Target, a surface-adhesin protein E-like domain-containing protein from the OM43 clade: MILRTLIFCFTLLSISAHAEFEFVTTNEDLDEIYFIDLSTLDILKNDHKTVQVLINYQNGFITNNSTVAFSALEENIYDCNKDTIENNFIEYYSETNARGDMVYKNDELSEFIVDFDSPEYRIKEKICN

Starting binder, a helical minibinder of 82 residues: MPEVERDEAERLFYKYVDEGDVEKIAEAIEQVMRHPGSNEKAYRIMARKIRKAGVDPEAVLAKLGERNEELERFMRLALGLA

Modelled complex:
Amino acid sequence: MILRTLIFCFTLLSISAHAEFEFVTTNEDLDEIYFIDLSTLDILKNDHKTVQVLINYQNGFITNNSTVAFSALEENIYDCNKDTIENNFIEYYSETNARGDMVYKNDELSEFIVDFDSPEYRIKEKICN
Amino acid sequence: MPEVERDEAERLFYKYVDEGDVEKIAEAIEQVMRHPGSNEKAYRIMARKIRKAGVDPEAVLAKLGERNEELERFMRLALGLA
Repeated sequence: MILRTLIFCFTLLSISAHAEFEFVTTNEDLDEIYFIDLSTLDILKNDHKTVQVLINYQNGFITNNSTVAFSALEENIYDCNKDTIENNFIEYYSETNARGDMVYKNDELSEFIVDFDSPEYRIKEKICN
Repeated sequence: MPEVERDEAERLFYKYVDEGDVEKIAEAIEQVMRHPGSNEKAYRIMARKIRKAGVDPEAVLAKLGERNEELERFMRLALGLA
């Protein structure tokens, strides 16, 4: 409630409808920068939470259809009691911060186990605690 | 929900990466990716673990290519070696 308003105030004057991404972590190679949009945080049953995640690829990422993306926007469901995540969709964009063209999208549901020192686990720790 | 034996395949992947067993890593990747709902995020998560563990990514790709050329191609992309 109040916390979201404070973060939103910094961006309200510029772009009223855009997502509010908060930095969380990087990968070990420092070429993937992970942000979350807390305005998309939703609390589900059985201690599950969902949030949208922005990833900026500092050196670009080649997608499965051979296009070059500089960011991805994905929505994940986190089980706060386990080390698994589910992914609802991934959209890849030609520019950082989910800007430019969407060059590839996968919206098949998927599920992964993540280890404790991964960016995904760091995001889980941030939204579940 | 039938779930996913995929959890077991992913745990085997992590185990074999920690052991550095390239052939079993390739086998585990194949087992993970045969399950419905595997996508490029799975490739990216596995690629990141391979690099972090210091396992030779080209050795993994070579074994993976012996099993399935498409898996080798997507894993190569996820490893940033394309």

The site is mostly strand and loop. Binder helix 1 lies along the target loop from Glu111 to Asp115. Helix 3 faces a patch of target aromatics (Tyr57, Phe61, Tyr92, Phe112) and acids (Glu74, Asp117, Glu120), while helix 5 reaches target Ile62 and Asn64.

Nothing here is measured in a lab: every structure and outcome is computed. Each variant is built on the current lead, initially the starting binder.

## Variant 1: E10Q, A42G, I45S, R73K

Against the current lead, E10Q with A42G, I45S and R73K likely loses on binding. In the lead, Glu10 (helix 1), Ala42 and Ile45 (helix 3) all rest against target Phe112, while Arg73 (helix 5) only grazes the target. The variant cannot be placed reliably. Glycine and serine remove nonpolar surface, a plausible cost, but no substitution is isolated.

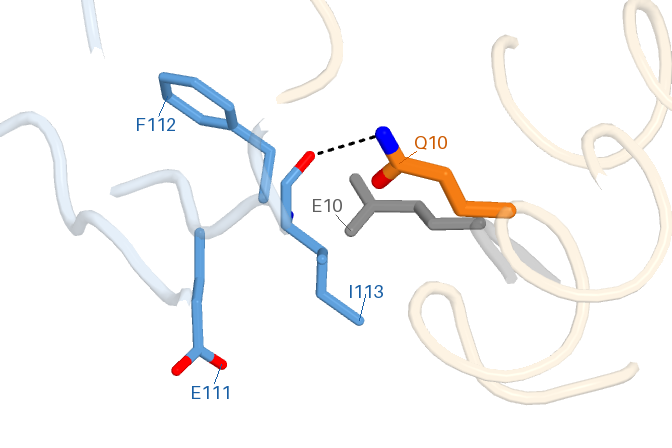
E10Q beside target Glu111, Phe112 and Ile113, with the old side chain gray, the new one orange and target residues blue. Each close-up shows one of several predicted models, with close polar atoms joined by dashes; some don't hold up in repeat predictions, and the text doesn't count them.

## Variant 2: A42V

In models of the complex, the A42V variant binds about as favorably as the current lead. Valine meets target Phe112 as alanine does, and binder Arg51 loses its salt bridge to target Asp29. There seems to be room for a larger side chain, but no net reward, so Ala42 stays.

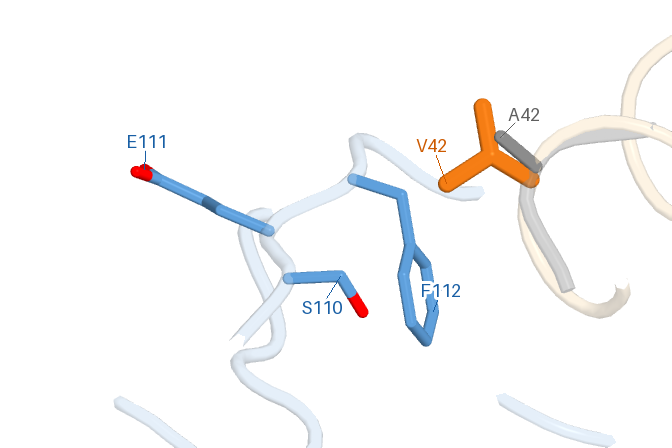
A42V near target Ser110, Glu111 and Phe112.

## Variant 3: E10K, P36L, S38P, K41R

Carrying E10K, P36L, S38P and K41R, the binder is predicted to be severely impaired relative to the current lead. Pro36, in helix 2, and Ser38, in the following loop, have little target contact to lose. Lys41, in helix 3, forms salt bridges with target Glu74 and Glu120. Arginine keeps the charge but may fit poorly there; with four changes and no dependable pose, the cause stays open.

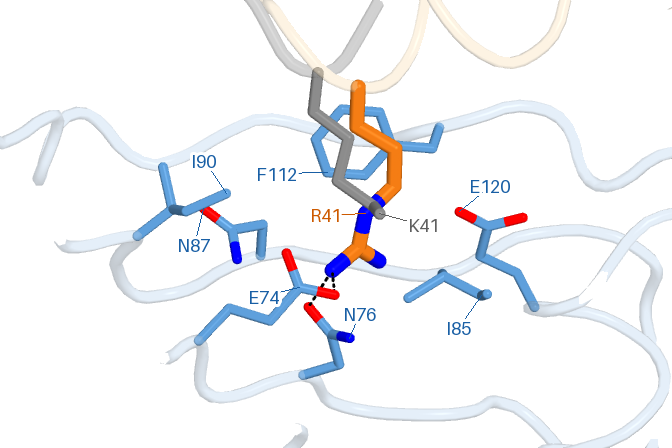
K41R among target Glu74, Ile85, Asn87 and Glu120.

## Variant 4: Y14F, F74H

The variant with Y14F and F74H, set against the current lead, is a weaker predicted binder. In helix 1, Tyr14 hydrogen-bonds to the backbone of target Ile113 and lies against Ile113 and Asp115. Phenylalanine, lacking the hydroxyl, keeps only the Ile113 packing. In helix 5, histidine merely brushes target Asn64, where Phe74 sits snugly. Either loss could matter.

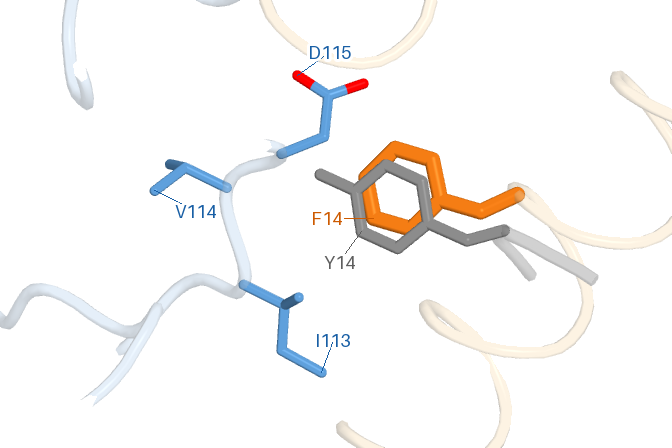
Y14F beside target Ile113, Val114 and Asp115.

## Variant 5: Y14I

Against the current lead, Y14I likely loses heavily on binding. No credible docked arrangement emerges. Isoleucine is short and branched, and probably supplies neither the flat packing surface of tyrosine nor its hydrogen bond to the target's Ile113 backbone.

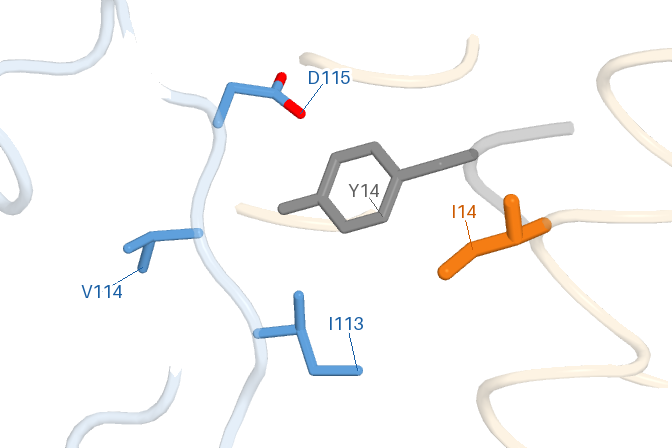
Y14I near target Ile113, Val114 and Asp115.

## Variant 6: R6V, R44E

With R6V and R44E, the modelled complex forms less favorably than with the current lead. Arg6, in helix 1, hydrogen-bonds to the backbone of target Glu111. Arg44, in helix 3, bonds to target Tyr57 and Tyr92 and leans on Phe61. The new pose is uncertain. Glutamate at 44 would bring negative charge near target Glu74, though the two substitutions cannot be separated.

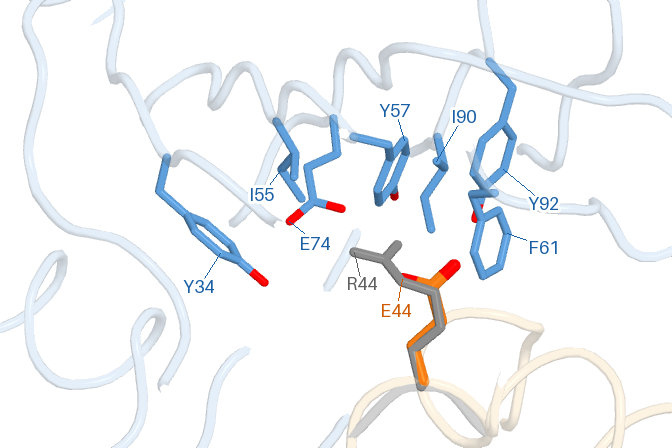
R44E, laid onto the earlier design's pose, among target Tyr57, Phe61, Glu74 and Tyr92.

## Variant 7: Y14W

Carrying Y14W, the binder is expected to be impaired relative to the current lead. Tryptophan spreads over target Ile113, Val114 and Asp115 but makes no hydrogen bond to the Ile113 backbone. Binder Lys49 and Arg51 also lose salt bridges. Together with phenylalanine and isoleucine, this suggests that the tyrosine hydroxyl is worth more than extra bulk.

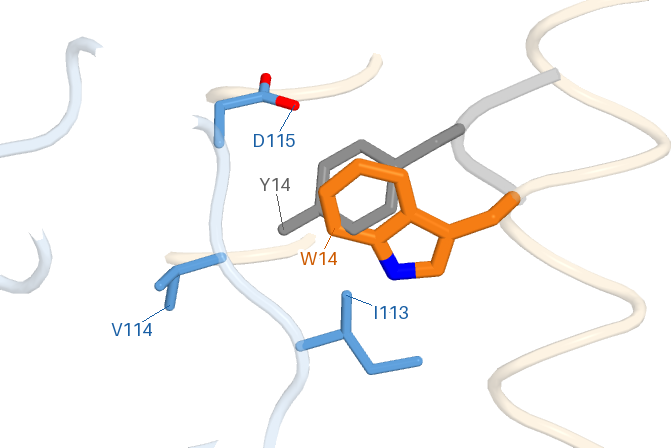
Y14W alongside target Ile113, Val114 and Asp115.

## Variant 8: D7K, K41N

The variant with D7K and K41N, set against the current lead, is predicted to be a much weaker binder. It has no trustworthy pose. Lysine at 7, in helix 1, should relieve the like-charge pairing of Asp7 with target Glu111. Asparagine at 41, however, is short and neutral and cannot form salt bridges with target Glu74 and Glu120. That is the likelier cost, though it is not tested alone.

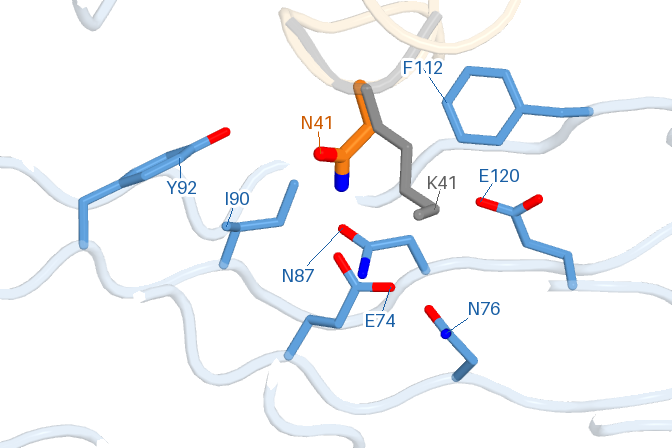
K41N, laid onto the earlier design's pose, near target Glu74, Asn87 and Glu120.

## Variant 9: R44I

Against the current lead, R44I likely loses on binding. Isoleucine still touches target Phe61 but cannot hydrogen-bond to Tyr57 or Tyr92, and binder Lys41 loses its packing against target Glu74. Hydrophobic contact alone seems insufficient here: the polar tip of arginine appears to count.

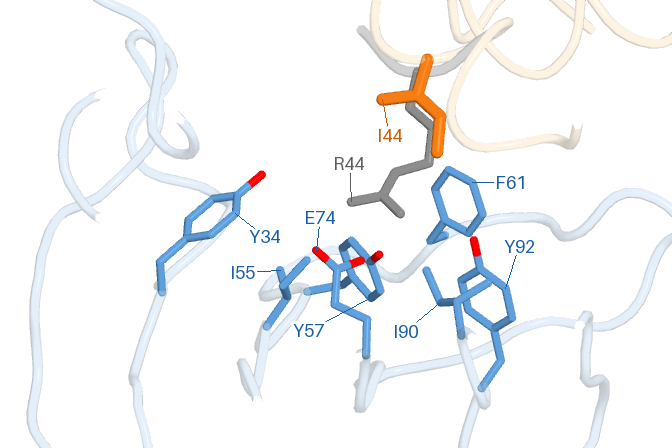
R44I among target Tyr57, Phe61 and Tyr92.

## Variant 10: E10D

In models of the complex, the E10D variant binds about as favorably as the current lead. Although one carbon shorter, aspartate keeps both the packing against target Phe112 and Ile113 and the hydrogen bond to the Ile113 backbone. With no gain, Glu10 stays.

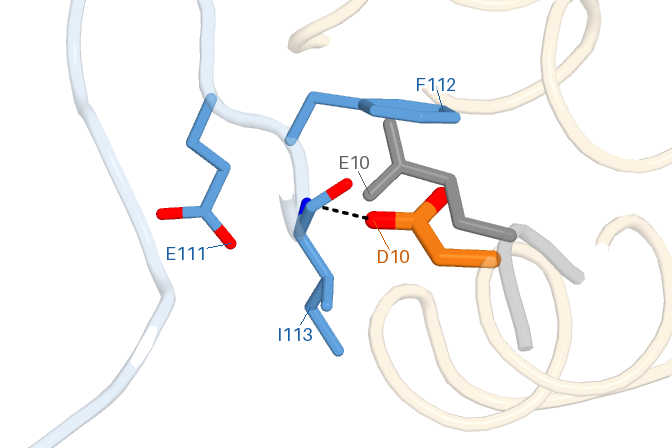
E10D beside target Glu111, Phe112 and Ile113.

## Variant 11: E10K

Carrying E10K alone, the binder is predicted to be impaired relative to the current lead. Lysine still touches target Ile113 but loses Phe112 and the backbone hydrogen bond. A carboxylate can accept a bond from a backbone NH and lysine cannot, which may explain why the position tolerates aspartate but not lysine.

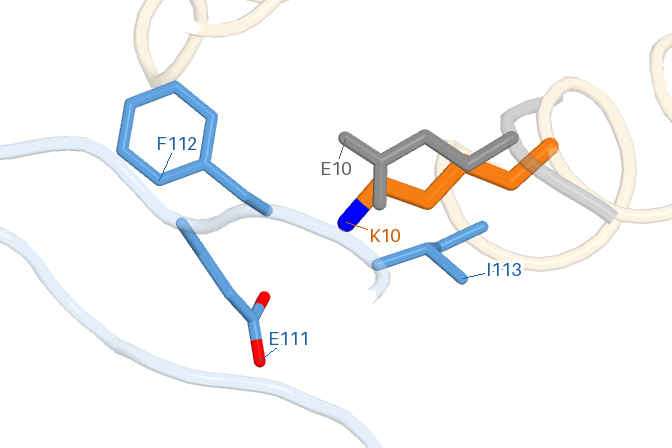
E10K near target Glu111, Phe112 and Ile113.

## Variant 12: R48F

The R48F variant, set against the current lead, is a stronger predicted binder. Arg48, in helix 3, touches target Pro119 and forms a salt bridge with Glu120. Phenylalanine gives up that bridge but nestles against Asn27, Asp117, Ser118 and Pro119. Rings stack well on proline, and the broader packing probably outweighs the lost charge pair. R48F is carried forward.

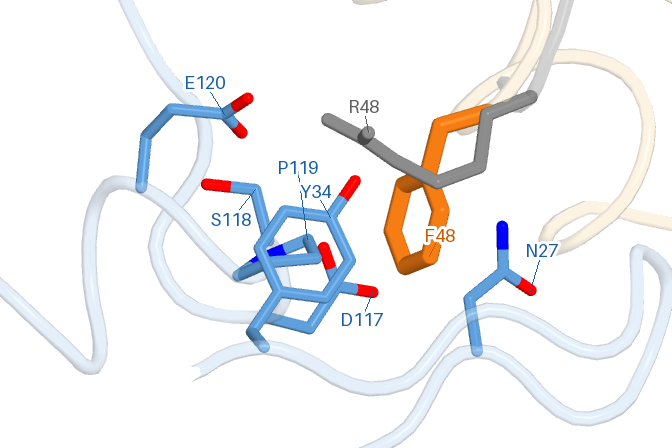
R48F among target Asn27, Asp117, Ser118, Pro119 and Glu120.

## Variant 13: I45Y

Against the current lead, I45Y likely loses by a wide margin on binding. Ile45 presses against target Phe112 from the middle of helix 3. With tyrosine, the binder finds no convincing placement, perhaps because a large ring with a polar tip cannot fit this nonpolar space.

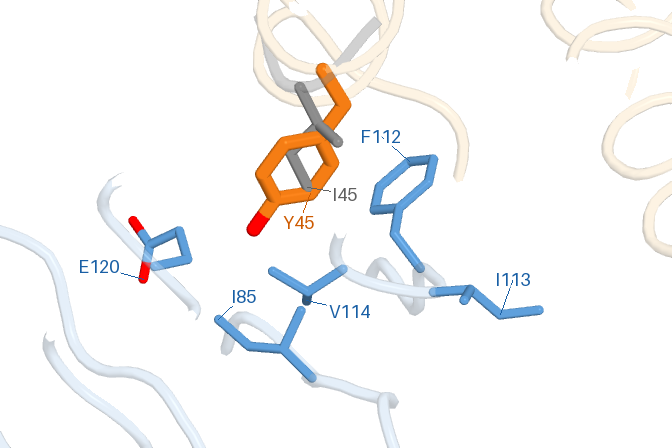
I45Y near target Ile85, Phe112, Val114 and Glu120.

## Variant 14: K24L, P36N

In models of the complex, the variant with K24L and P36N binds more favorably than the current lead. Both sit in helix 2, where neither original residue steadily contacts the target. Leu24 also stays clear, but Asn36 meets target Ser110 and hydrogen-bonds to the Glu111 backbone. Nearby, binder Ser38 gains hydrogen bonds to target Asn106 and Glu108. These contacts point toward P36N without proving it responsible. Both substitutions are kept.

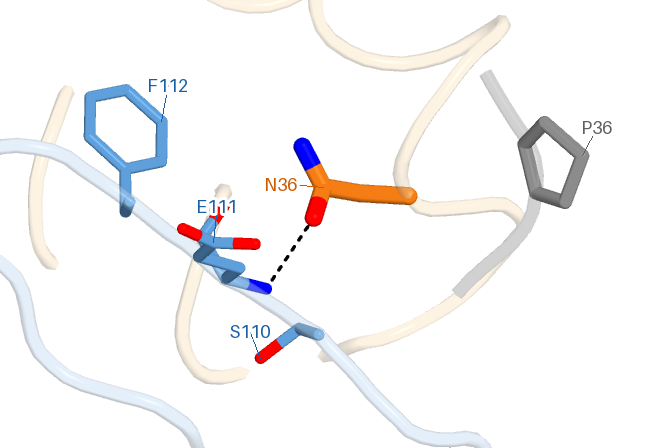
P36N near target Ser110, Glu111 and Phe112, with the old binder laid onto the new pose.

## Variant 15: S38N

Carrying S38N, the binder is predicted to be improved relative to the current lead. Yet this loop residue loses its hydrogen bonds to target Asn106 and Glu108, and Asn36 loses its bond to target Glu111. In exchange, binder Glu40 gains a backbone bond to target Asn106, and binder Arg73 bonds to target Ser66. The contacts do not clearly explain the gain. S38N joins the lead.

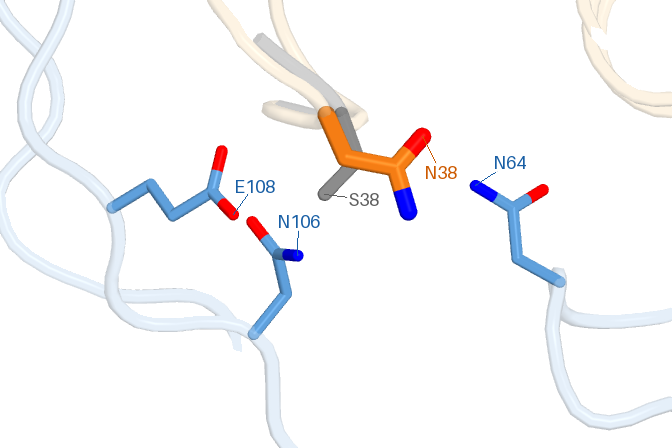
S38N near target Asn64, Asn106 and Glu108.

## Variant 16: N38S, E40Y, R44T, R51M

The variant with N38S, E40Y, R44T and R51M, set against the current lead, is a far weaker predicted binder. Ser38 regains its earlier bonds, and Met51, in helix 3, touches target Leu30 instead of Asp29. The main losses lie earlier in that helix. Glu40 hydrogen-bonds to target Asn64, Tyr92 and Asn106, whereas tyrosine only contacts Phe61. Arg44 engages target Tyr57, Phe61 and Glu74, whereas threonine holds nothing steadily. Dismantling this polar network is the probable cause.

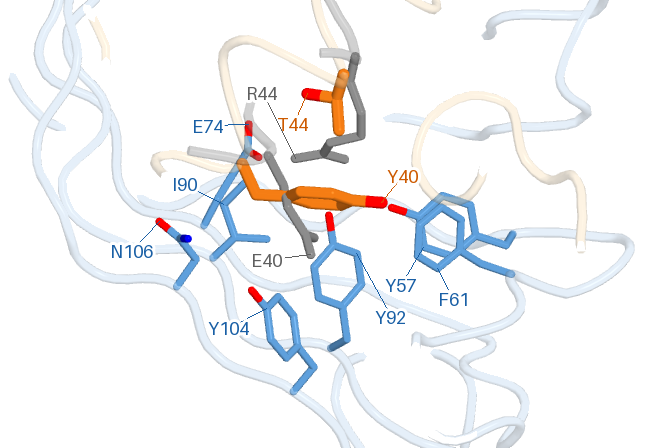
E40Y and R44T among target Tyr57, Phe61, Glu74, Tyr92 and Asn106.

## Variant 17: E40R

Against the current lead, E40R likely loses badly on binding. Arginine finds hydrogen bonds to target Asn64 and the Ile62 backbone, but abandons Tyr92, Tyr104 and Asn106. Like tyrosine, it ends up against target Phe61. This suggests that the spot suits a compact hydrogen-bond acceptor, and that other bonds do not readily compensate.

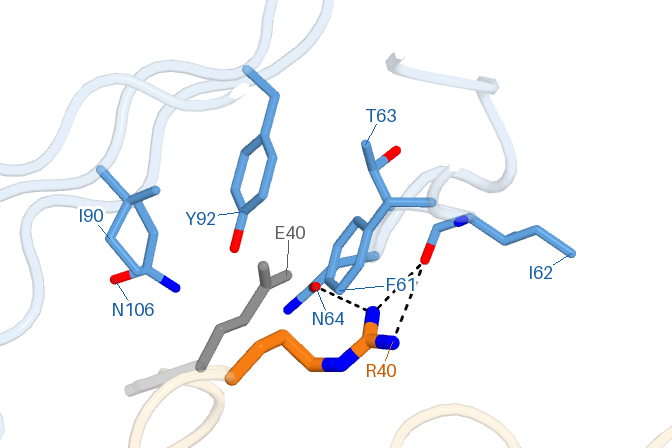
E40R among target Phe61, Ile62, Asn64, Tyr92 and Asn106.

## Variant 18: R6E, V32I, Y43N, R73A

With R6E, V32I, Y43N and R73A, the modelled complex forms more favorably than with the current lead. Ile32, in helix 2, meets target Phe112 as valine does, and binder Ile45 gains contact with target Val114. Residue 6 only skims the target before and after, residue 43 in helix 3 has no steady contact, and Ala73 gives up hydrogen bonds to target Asn64 and Ser66. Fuller nonpolar packing may help, but no single substitution can be credited. All four are kept.

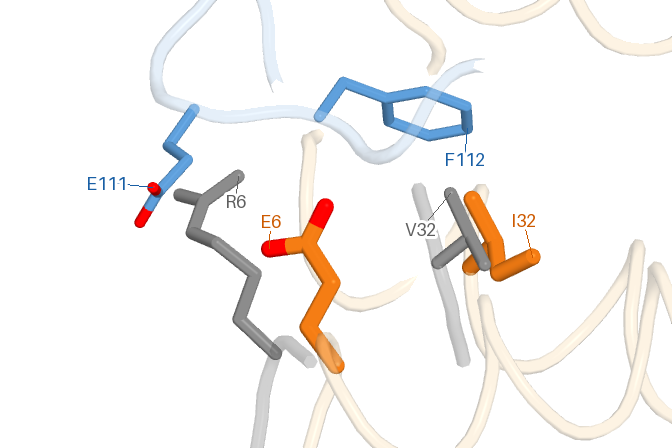
V32I and R6E near target Glu111 and Phe112.

## What the predictions favor

The best design is variant 18, which combines R6E, K24L, V32I, P36N, S38N, Y43N, R48F and R73A. It is predicted to bind far better than the starting binder, with a confidently modelled interface.

Final binder: MPEVEEDEAERLFYKYVDEGDVELIAEAIEQIMRHNGNNEKANRIMAFKIRKAGVDPEAVLAKLGERNEELEAFMRLALGLA

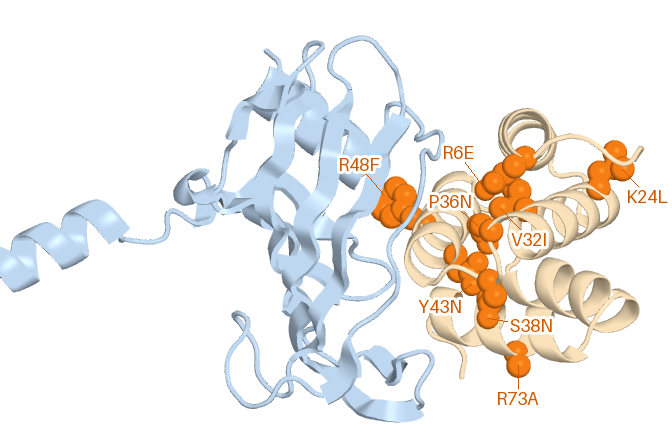
The whole final complex, with the target pale blue, the binder pale orange and side chains that differ from the start as orange spheres.

Along the target loop, the predictions favor an acid at binder position 10 and tyrosine at 14, both hydrogen-bonding to the backbone of target Ile113. Around target Phe112 they favor modest aliphatic side chains: isoleucine at 32 and 45, and alanine or valine at 42. Against target Pro119, phenylalanine at 48 is preferred to arginine.

Helix 3 also carries the polar core: Glu40 for target Asn64, Tyr92 and Asn106, Lys41 for target Glu74 and Glu120, and Arg44 for target Phe61, Glu74 and Tyr92. The case for Lys41 rests on its contacts and on combined substitutions only. Asparagine is favored over serine at 38, for unclear reasons.

The predictions argue against putting a positive charge at 10 or 40, replacing Tyr14 even with another aromatic, crowding position 45 with tyrosine, or trading the polar reach of Arg44 for a short side chain.